User: How can an antibody grip a site where acidic side chains, which are costly to strip of water, lie among hydrophobic ones? The target is a BRCT domain-containing protein from Staphylococcus aureus.

Target sequence: MHIKSHIFYGKHICFTGALKSFTRKDIAQKITDIGSIFDHSVKKTTNYLIVGNLENLEKTHNYKKSSKIIKAEKLLNEGQDIEILSEMDFLKFL

Starting antibody Fv: VH: QVQLQESGPGLVKPSETLSLTCTVSGSSFLFFHAHWVRQPPGKGLEGLGVIYHDGDTYYNSALMSRVTISKDNSKSQVSLKMSSLTAADTAVYYCARIVPKGERSVWGQGTTVTVSS VL: DIQMTQSPSSLSASLGDRVTISCSASQGISNYLNWYQQKPDGTVKLLIYYASNLKSGVPSRFSGSGSGTDYTLTISSLQPEDIATYYCQQSYSKPYTFGGGTKLEIK

Predicted complex (target, then binder):
Amino acid sequence: MHIKSHIFYGKHICFTGALKSFTRKDIAQKITDIGSIFDHSVKKTTNYLIVGNLENLEKTHNYKKSSKIIKAEKLLNEGQDIEILSEMDFLKFL
Amino acid sequence: QVQLQESGPGLVKPSETLSLTCTVSGSSFLFFHAHWVRQPPGKGLEGLGVIYHDGDTYYNSALMSRVTISKDNSKSQVSLKMSSLTAADTAVYYCARIVPKGERSVWGQGTTVTVSS
Amino acid sequence: DIQMTQSPSSLSASLGDRVTISCSASQGISNYLNWYQQKPDGTVKLLIYYASNLKSGVPSRFSGSGSGTDYTLTISSLQPEDIATYYCQQSYSKPYTFGGGTKLEIK
């Protein structure tokens, strides 16, 4: 079931915003099949935050961020090993 | 995964301004932070500074009067400008993402800059 | 900026030797210290992050230890591919700063 060579194997993944390609239930199952851990919230152990609908956020100066994005940015600035990806980039790696 | 590639002139003249770019791929650039680090021939690594995703910058205090780091989200590029070049600025210049509490730091290949009169 | 002092600046050792490289910070850095290996071709690789955590894929002969201002990189049994220059780097205070490097050669 798990795919040990996959870049997401063993990684904690959290999602924010609606995804175009998957329901939350379906993507949670898909990453779990790879061997990832689905995080319901951004924690110090979260490795990825996947941001749905990032196109609406492309102008960083004036967009309204979700609480998950704000938490992930804070953790990133504090030096935690977290990466924030668009849905498009996430799908390229899936 | 994340890839960083430096580009710029190989040869520049003293007193001119160096302009280098770092092109980022394999990550959502809007949330990316990048460091510039250089290494003169036969010498050690010297951090020049960092730019964070929100535009905040922190510079090496010895060089801060001559160094500017900026980012262009539309081009997925981080830039280094360094004014008033001398021969002492001859070095390999790297861009890097450094992660303090994790293993996913990444370095570019480096680009060689020679400052010659 | 935090000054990082690395010793020795160069080191020659035999295959199989235990090698120790020291790094000292001008103030406490709370384990915010990375170790890098730079091969002769200029390639820079992370070995150890946050003082003691081994990067995935790095051989277990590499280890890091220390606290406060004083940190150590150890190679338990030197191998031929370990010919490189090693750098410590603090990530406690921005901008991040590096030690002067330790050039490791094999006798």
């Amino acid at each position: 079931m798990h795919i040990k060579s996959h870049i997401f194997y063993g990684k904690h993944i959290c999602f924010t915003g609606a995804l175009k390609s998957f329901t939350r239930k379906d993507i949670a199952q898909k990453i779990t099949d790879i061997g990832s851990i689905f995080d319901h919230s951004v924690k110090k152990t979260t490795n990825y935050l996947i941001v749905g609908n990032l196109e609406n956020l492309e102008k960083t100066h004036n967009y309204k961020k979700s609480s998950k994005i704000i938490k992930a940015e804070k953790l990133l600035n504090e030096g935690q090993d977290i990466e924030i990806l668009s849905e498009m980039d996430f799908l390229k790696f899936l | 995964q994340v890839q960083l590639q430096e580009s710029g002139p190989g040869l520049v003249k003293p007193s001119e301004t160096l302009s280098l770019t770092c092109t980022v791929s394999g990550s959502s650039f809007l949330f990316f932070h990048a460091h510039w680090v250089r290494q003169p021939p036969g010498k050690g690594l010297e951090g020049l500074g960092v730019i964070y995703h929100d535009g905040d910058t922190y510079y090496n205090s010895a060089l801060m009067s001559r160094v500017t780091i900026s980012k262009d989200n539309s081009k997925s590029q981080v830039s280094l400008k360094m004014s008033s070049l001398t021969a002492a600025d001859t070095a390999v210049y790297y861009c890097a993402r450094i992660v303090p509490k994790g293993e996913r730091s990444v370095w570019g290949q480096g680009t060689t800059v020679t400052v010659s009169s | 900026d935090i000054q990082m002092t690395q010793s020795p600046s160069s080191l020659s050792a035999s295959l199989g030797d235990r090698v120790t490289i020291s790094c000292s910070a001008s103030q406490g850095i709370s384990n915010y210290l990375n170790w890098y290996q730079q091969k002769p071709d200029g390639t820079v690789k992370l070995l150890i992050y946050y003082a003691s955590n081994l990067k995935s894929g790095v051989p277990s002969r590499f280890s890091g230890s220390g606290s406060g201002t004083d940190y150590t990189l150890t190679i338990s049994s030197l191998q031929p591919e370990d010919i490189a220059t090693y750098y410590c780097q603090q990530s406690y205070s921005k901008p991040y700063t590096f030690g002067g490097g330790t050039k490791l050669e094999i006798k």

Advisor: It has to cover nonpolar surface while giving any charge it buries a partner. All structures and outcomes here are predicted, and none comes from measurement. Binder residues are labelled heavy or light, and numbering is sequential along each chain.

User: Is the mutant with heavy p.Ser27Lys and p.Pro100Asp predicted to be worse at binding than the starting design?

Advisor: Yes, far worse. Heavy Ser27 in CDR-H1 hydrogen-bonds to target Glu83, and heavy Pro100 in CDR-H3 rests against target Gly79. The mutant cannot be placed reliably, so neither mutation can be singled out. The start remains the running best, which changes only when a mutant improves on it.

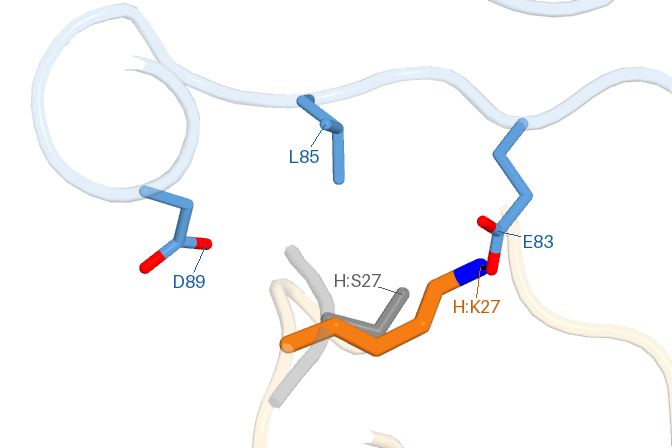
Heavy p.Ser27Lys near target Glu83, Leu85 and Asp89, with the old side chain gray, the new one orange and target residues blue. Each close-up shows one of several predicted models, with close polar atoms joined by dashes; the text follows the consensus of the predictions, so the two can differ.

User: Is the antibody a worse binder after heavy p.Lys101Asn than the running best is?

Advisor: Yes, it is predicted to bind far worse. Heavy Lys101 lies against target Gln80 and shares a backbone hydrogen bond with target Gly79. Asparagine could in principle keep that bond, so lost reach or positive charge may be responsible, but there is no dependable pose to check.

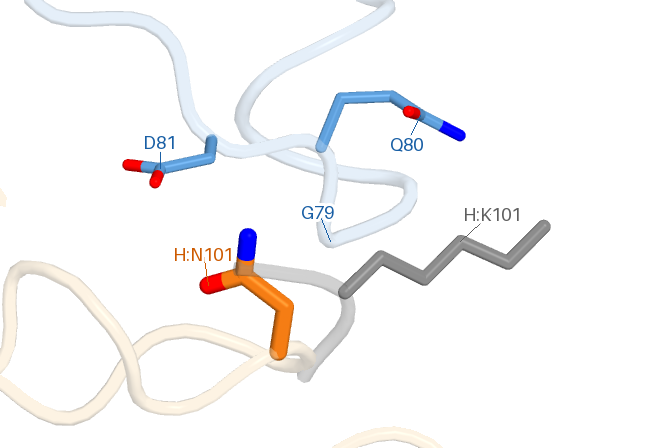
Heavy p.Lys101Asn, overlaid on the earlier pose, near target Gly79, Gln80 and Asp81.

User: How would you tag heavy p.Phe31Tyr with p.His33Asn: better, worse or tie?

Advisor: Better in the predictions, and both mutations carry forward. Heavy Phe31 contacts target Leu54, Ile69, Glu73 and Ile84. Tyrosine sits against target Glu73, Leu76 and Ile84 and hydrogen-bonds to that glutamate, while heavy His53 gains a bond to target Asn77. Heavy residue 33 only grazes target Leu76 either way. A ring with a polar tip plausibly suits this mixed patch, though the two contributions are not separated.

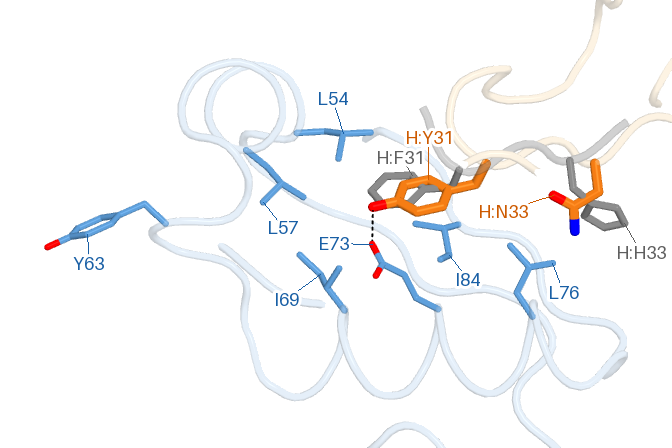
Heavy p.Phe31Tyr and p.His33Asn near target Ile69, Glu73, Leu76 and Ile84.

User: Is the heavy p.Leu30Tyr mutant worse at binding than the running best?

Advisor: No, it is predicted to be better, and it becomes the running best. Heavy Leu30 touches target Glu58, whereas tyrosine also covers target Leu57. Heavy Tyr31 now reaches that leucine too, and heavy Asn73, in the framework, meets target Glu58 and hydrogen-bonds to it. The broader side chain seems to help its neighbours settle against this helix.

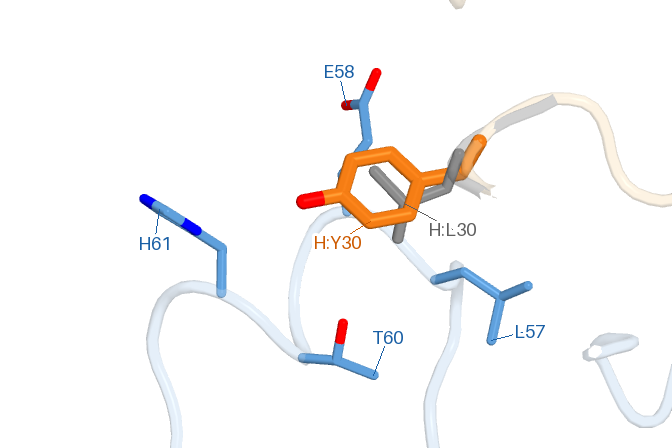
Heavy p.Leu30Tyr near target Leu57, Glu58, Thr60 and His61.

User: Do heavy p.Tyr31Phe and p.Arg104Leu make a worse binder than the running best?

Advisor: Yes, predicted binding is far worse, with no trustworthy pose. Phenylalanine lacks the hydroxyl that now links heavy Tyr31 to target Thr60 and Glu73. Heavy Arg104 in CDR-H3 forms salt bridges with target Asp81 and Glu83, lies against target Tyr48, and hydrogen-bonds to that tyrosine and the target backbone at Asn47 and Asp81. A leucine side chain can supply none of those polar interactions.

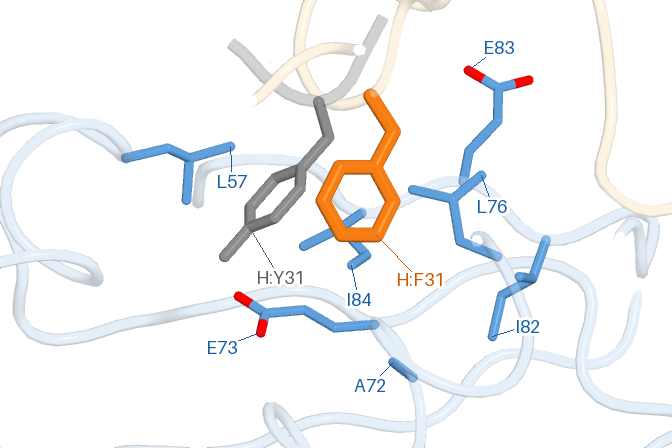
Heavy p.Tyr31Phe, overlaid on the earlier pose, near target Leu57, Glu73, Leu76 and Ile84.

User: Better, worse or tie for heavy p.Tyr31Gln with p.Pro100Leu?

Advisor: Worse, by a large predicted margin. Glutamine can hydrogen-bond but has no ring to set against target Leu57, Leu76 and Ile84. Replacing the proline beside target Gly79 may also loosen CDR-H3. Both are inferences, since the mutant's placement is uncertain.

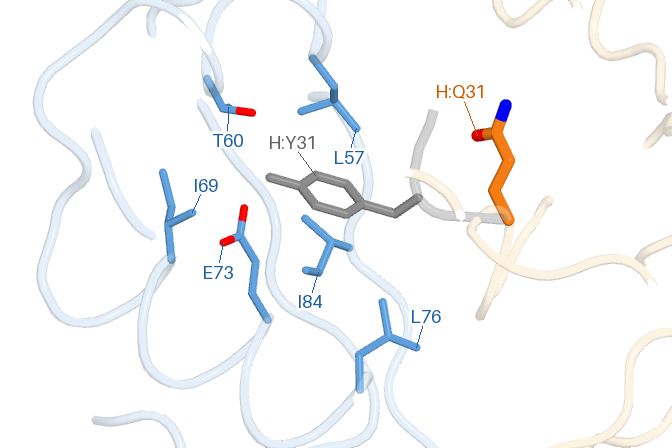
Heavy p.Tyr31Gln, overlaid on the earlier pose, near target Leu57, Thr60, Glu73 and Ile84.

User: Is the mutant with heavy p.Gly26Arg and p.Arg104Tyr worse at binding than the running best?

Advisor: Yes, far worse as modelled, and no reliable complex emerges. Heavy Gly26 only brushes target Phe93, while heavy Arg104 pairs with target Asp81 and Glu83. Neutral tyrosine cannot replace those salt bridges, although the bulky new arginine could also be at fault.

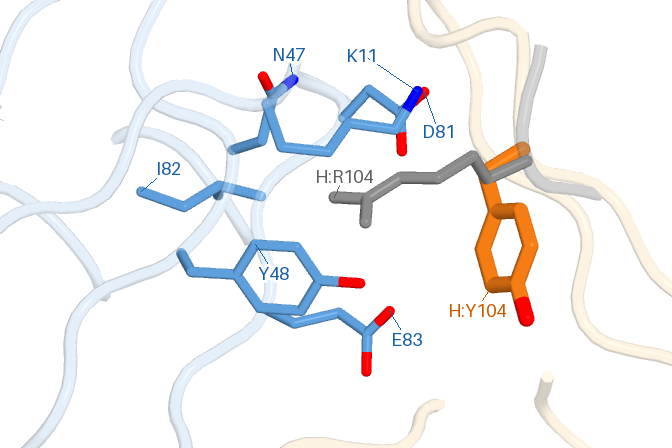
Heavy p.Arg104Tyr, overlaid on the earlier pose, near target Tyr48, Asp81 and Glu83.

User: Is the antibody a worse binder after heavy p.Asn33Val and p.Arg104Lys?

Advisor: Yes, it is expected to bind far worse. Valine makes fuller contact with target Leu76 than asparagine does. Lysine keeps the salt bridge to target Asp81, but loses the bridge to target Glu83 and the hydrogen bonds to target Asn47 and Tyr48. The pose shifts, and heavy His53 and Asn73 lose their bonds too. This suggests that arginine's branched set of donors matters beyond its charge, though valine may share the blame.

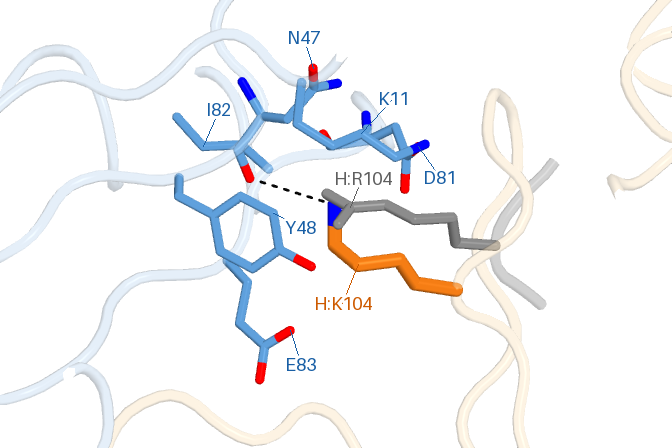
Heavy p.Arg104Lys near target Asn47, Tyr48, Asp81 and Glu83.

User: Tag the mutant with heavy p.Gly26Ile and p.Tyr31Val as better, worse or tie.

Advisor: Worse, and the predicted drop is large. Isoleucine contacts target Asp89 and Phe93, where glycine offers little, but valine scarcely reaches target Leu76 and Ile84 and loses tyrosine's hydrogen bonds. The antibody shifts: heavy Ser27 trades target Glu83 for Asp89, and heavy Tyr30 leaves target Leu57. Gains elsewhere, including a bond from heavy Arg97 to the target Ile82 backbone, apparently do not compensate.

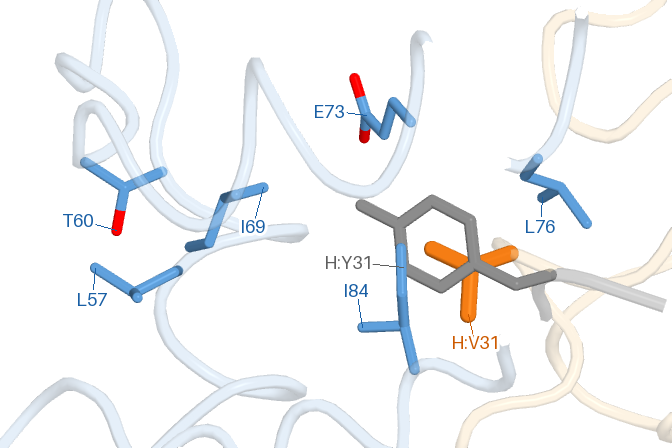
Heavy p.Tyr31Val near target Thr60, Glu73, Leu76 and Ile84.

User: Is the heavy p.Ser27Glu mutant worse at binding than the running best?

Advisor: Yes, it is predicted to be worse. Serine's hydrogen bond to target Glu83 gives way to a negative charge beside that same carboxylate, so repulsion probably replaces attraction.

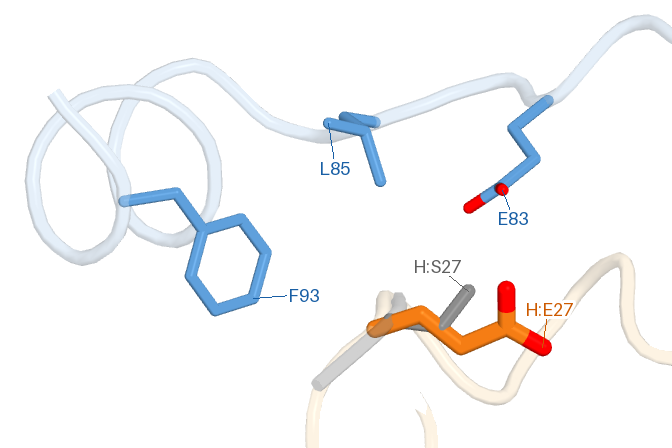
Heavy p.Ser27Glu near target Glu83, Leu85 and Phe93.

User: Do heavy p.Tyr30Pro and p.Tyr31Asp leave a worse binder than the running best?

Advisor: Yes, computed binding is far worse, and the pose is unresolved. Both rings that cover target Leu57 disappear. Proline may distort CDR-H1, and aspartate would bring a like charge toward target Glu73.

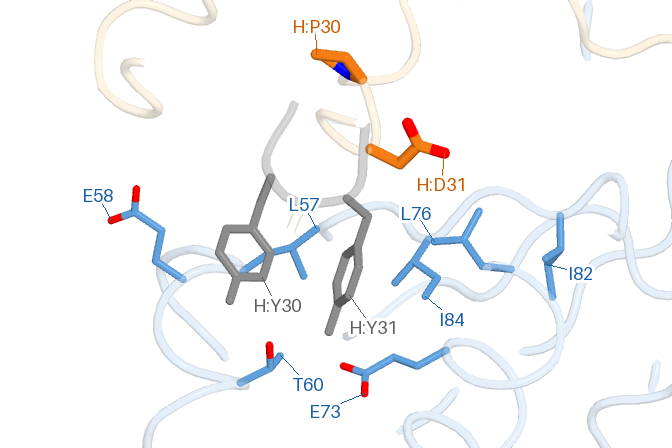
Heavy p.Tyr30Pro and p.Tyr31Asp, overlaid on the earlier pose, near target Leu57, Glu58 and Glu73.

User: Which tag fits heavy p.Tyr30Trp: better, worse or tie?

Advisor: Worse, according to the prediction. Tyrosine lies on target Leu57 and Glu58, whereas tryptophan contacts target Ser86 and hydrogen-bonds to the target Ile84 backbone. CDR-H3 gains some packing, but heavy Tyr31 loses target Leu57 and heavy Asn73 loses target Glu58. The larger ring seems to give up the more useful helix contacts.

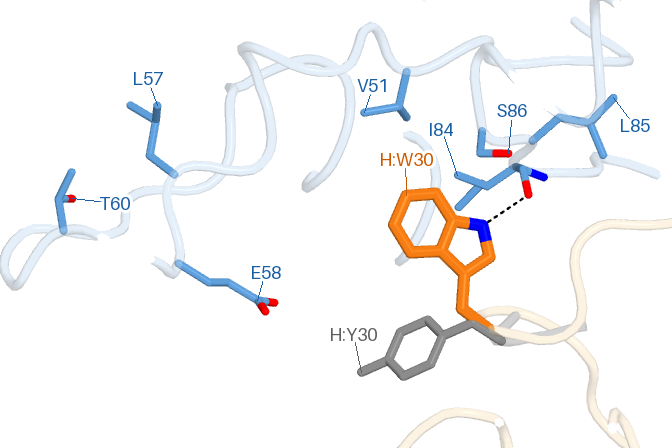
Heavy p.Tyr30Trp near target Leu57, Glu58, Ile84 and Ser86.

User: Is the mutant with heavy p.Tyr31Phe and p.Gly102Leu worse at binding than the running best?

Advisor: Yes, it is predicted to be far worse, without a convincing pose. The hydroxyl serving target Thr60 and Glu73 is removed again. Heavy Gly102 hardly meets target Asp81, so its contacts explain little, but glycine may allow a loop shape that leucine resists.

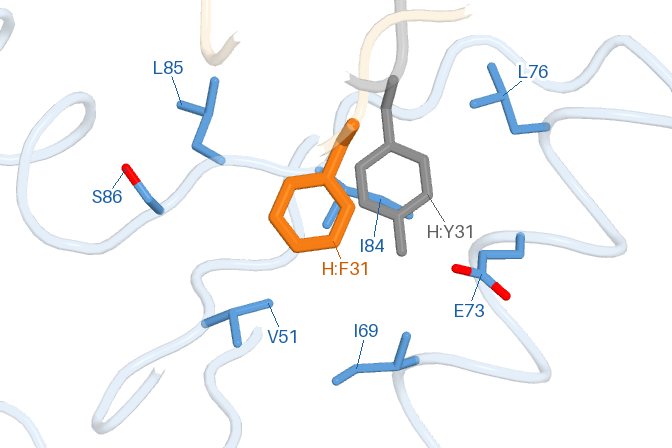
Heavy p.Tyr31Phe near target Ile69, Glu73, Leu76 and Ile84.

User: Is the antibody a worse binder after heavy p.His53Tyr and light p.Tyr32Arg?

Advisor: No, it is predicted to bind better, and both mutations join the running best. In CDR-H2, heavy Tyr53 keeps histidine's hydrogen bond to target Asn77 and adds packing along target Glu73, Leu76 and Asn77. Heavy Lys101 also settles against target Gly79. Light Tyr32 in CDR-L1 skims target Glu78, and its replacement makes no lasting contact. The new ring is the visible explanation, but a longer-range electrostatic contribution from arginine cannot be excluded.

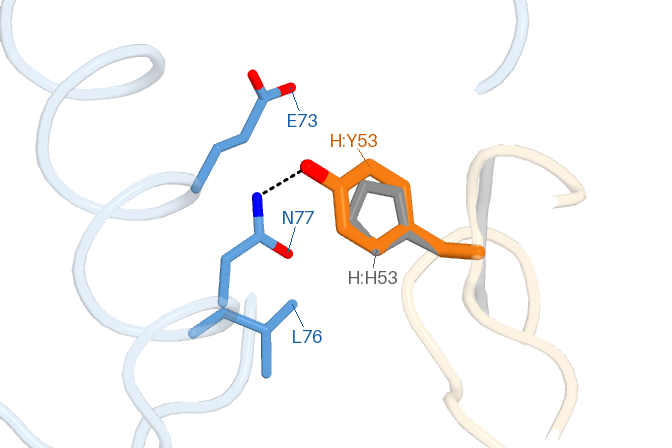
Heavy p.His53Tyr near target Glu73, Leu76 and Asn77.

User: Better, worse or tie for heavy p.Gly26Glu?

Advisor: A predicted tie, so glycine stays. Both residues only graze target Phe93, which suggests this edge position has room for an acid.

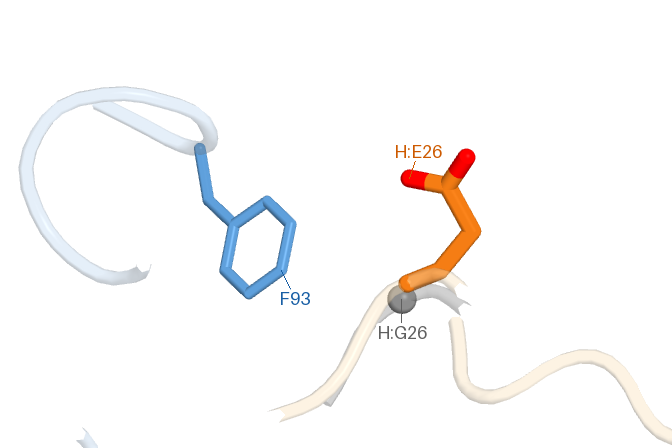
Heavy p.Gly26Glu near target Phe93.

User: Is the mutant with heavy p.Arg97Asp and p.Arg104Leu worse at binding than the running best?

Advisor: Yes, far worse in the predictions, with no secure placement. Both CDR-H3 arginines form salt bridges with target Glu83, and heavy Arg104 also pairs with target Asp81. Removing both positive charges and adding a negative one probably spoils the match to this acidic patch.

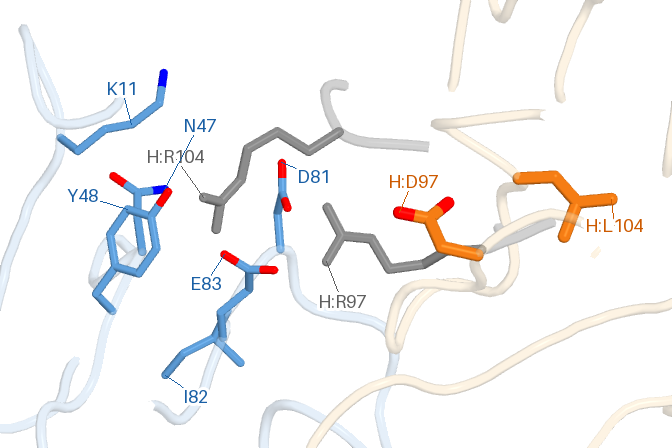
Heavy p.Arg97Asp and p.Arg104Leu, overlaid on the earlier pose, near target Tyr48, Asp81 and Glu83.

User: Is the antibody a worse binder after heavy p.Tyr30Lys and p.Arg104Leu?

Advisor: Yes, modelled binding is far worse, and the new contacts cannot be assigned. Lysine might pair with target Glu58, but the ring on target Leu57 is gone, as is the arginine serving target Asp81 and Glu83. Either loss could contribute.

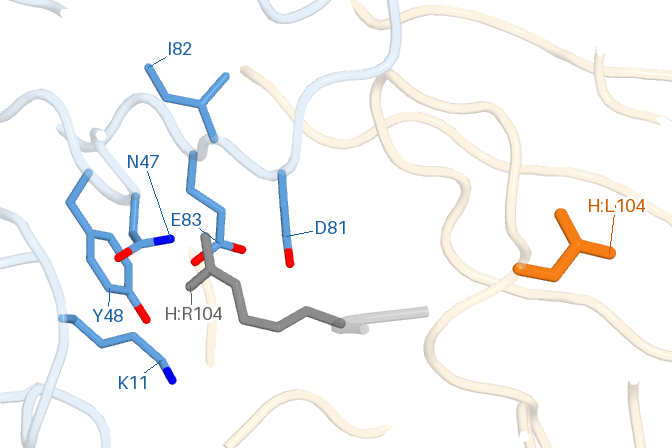
Heavy p.Arg104Leu, overlaid on the earlier pose, near target Asn47, Tyr48, Asp81 and Glu83.

User: Which design is best overall?

Advisor: The one with heavy p.Leu30Tyr, p.Phe31Tyr, p.His33Asn and p.His53Tyr, plus light p.Tyr32Arg. It is predicted to bind far better than the start, and its interface is modelled with confidence.

Final sequence: VH: QVQLQESGPGLVKPSETLSLTCTVSGSSFYYFNAHWVRQPPGKGLEGLGVIYYDGDTYYNSALMSRVTISKDNSKSQVSLKMSSLTAADTAVYYCARIVPKGERSVWGQGTTVTVSS VL: DIQMTQSPSSLSASLGDRVTISCSASQGISNRLNWYQQKPDGTVKLLIYYASNLKSGVPSRFSGSGSGTDYTLTISSLQPEDIATYYCQQSYSKPYTFGGGTKLEIK

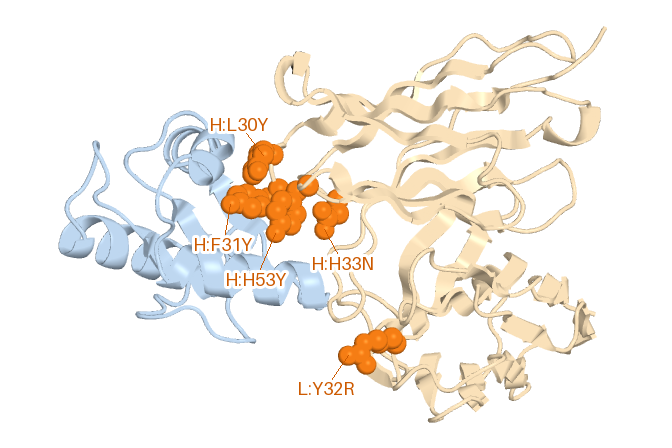
The whole final complex, with the target pale blue, the binder pale orange and side chains that differ from the start as orange spheres.

User: What does this target want from a binder?

Advisor: The predictions favor tyrosines at heavy 30, 31 and 53, laying rings against the target's helices around Leu57, Glu73 and Leu76. Heavy Tyr31 also hydrogen-bonds to target Thr60 and Glu73, and heavy Tyr53 to target Asn77. Only the gain at heavy 30 is isolated, with tyrosine ahead of both leucine and tryptophan. The value of heavy Asn33 and light Arg32 remains unclear.

Opposite target Asp81 and Glu83, the predictions favor keeping heavy Arg97 and Arg104. Every mutant lacking heavy Arg104 fares far worse, even with lysine there, although each carries a second mutation. They also favor retaining heavy Lys101 and the surrounding loop against target Gly79 to Asp81, along with the small hydrogen-bonding heavy Ser27 and Ser28 facing target Glu83 and Asp89.

They argue against an acid at heavy 27, tryptophan at heavy 30 and asparagine at heavy 101. On the less direct evidence of paired mutations, they also discourage removing the ring or hydroxyl at heavy 31, or replacing heavy Pro100 or Gly102.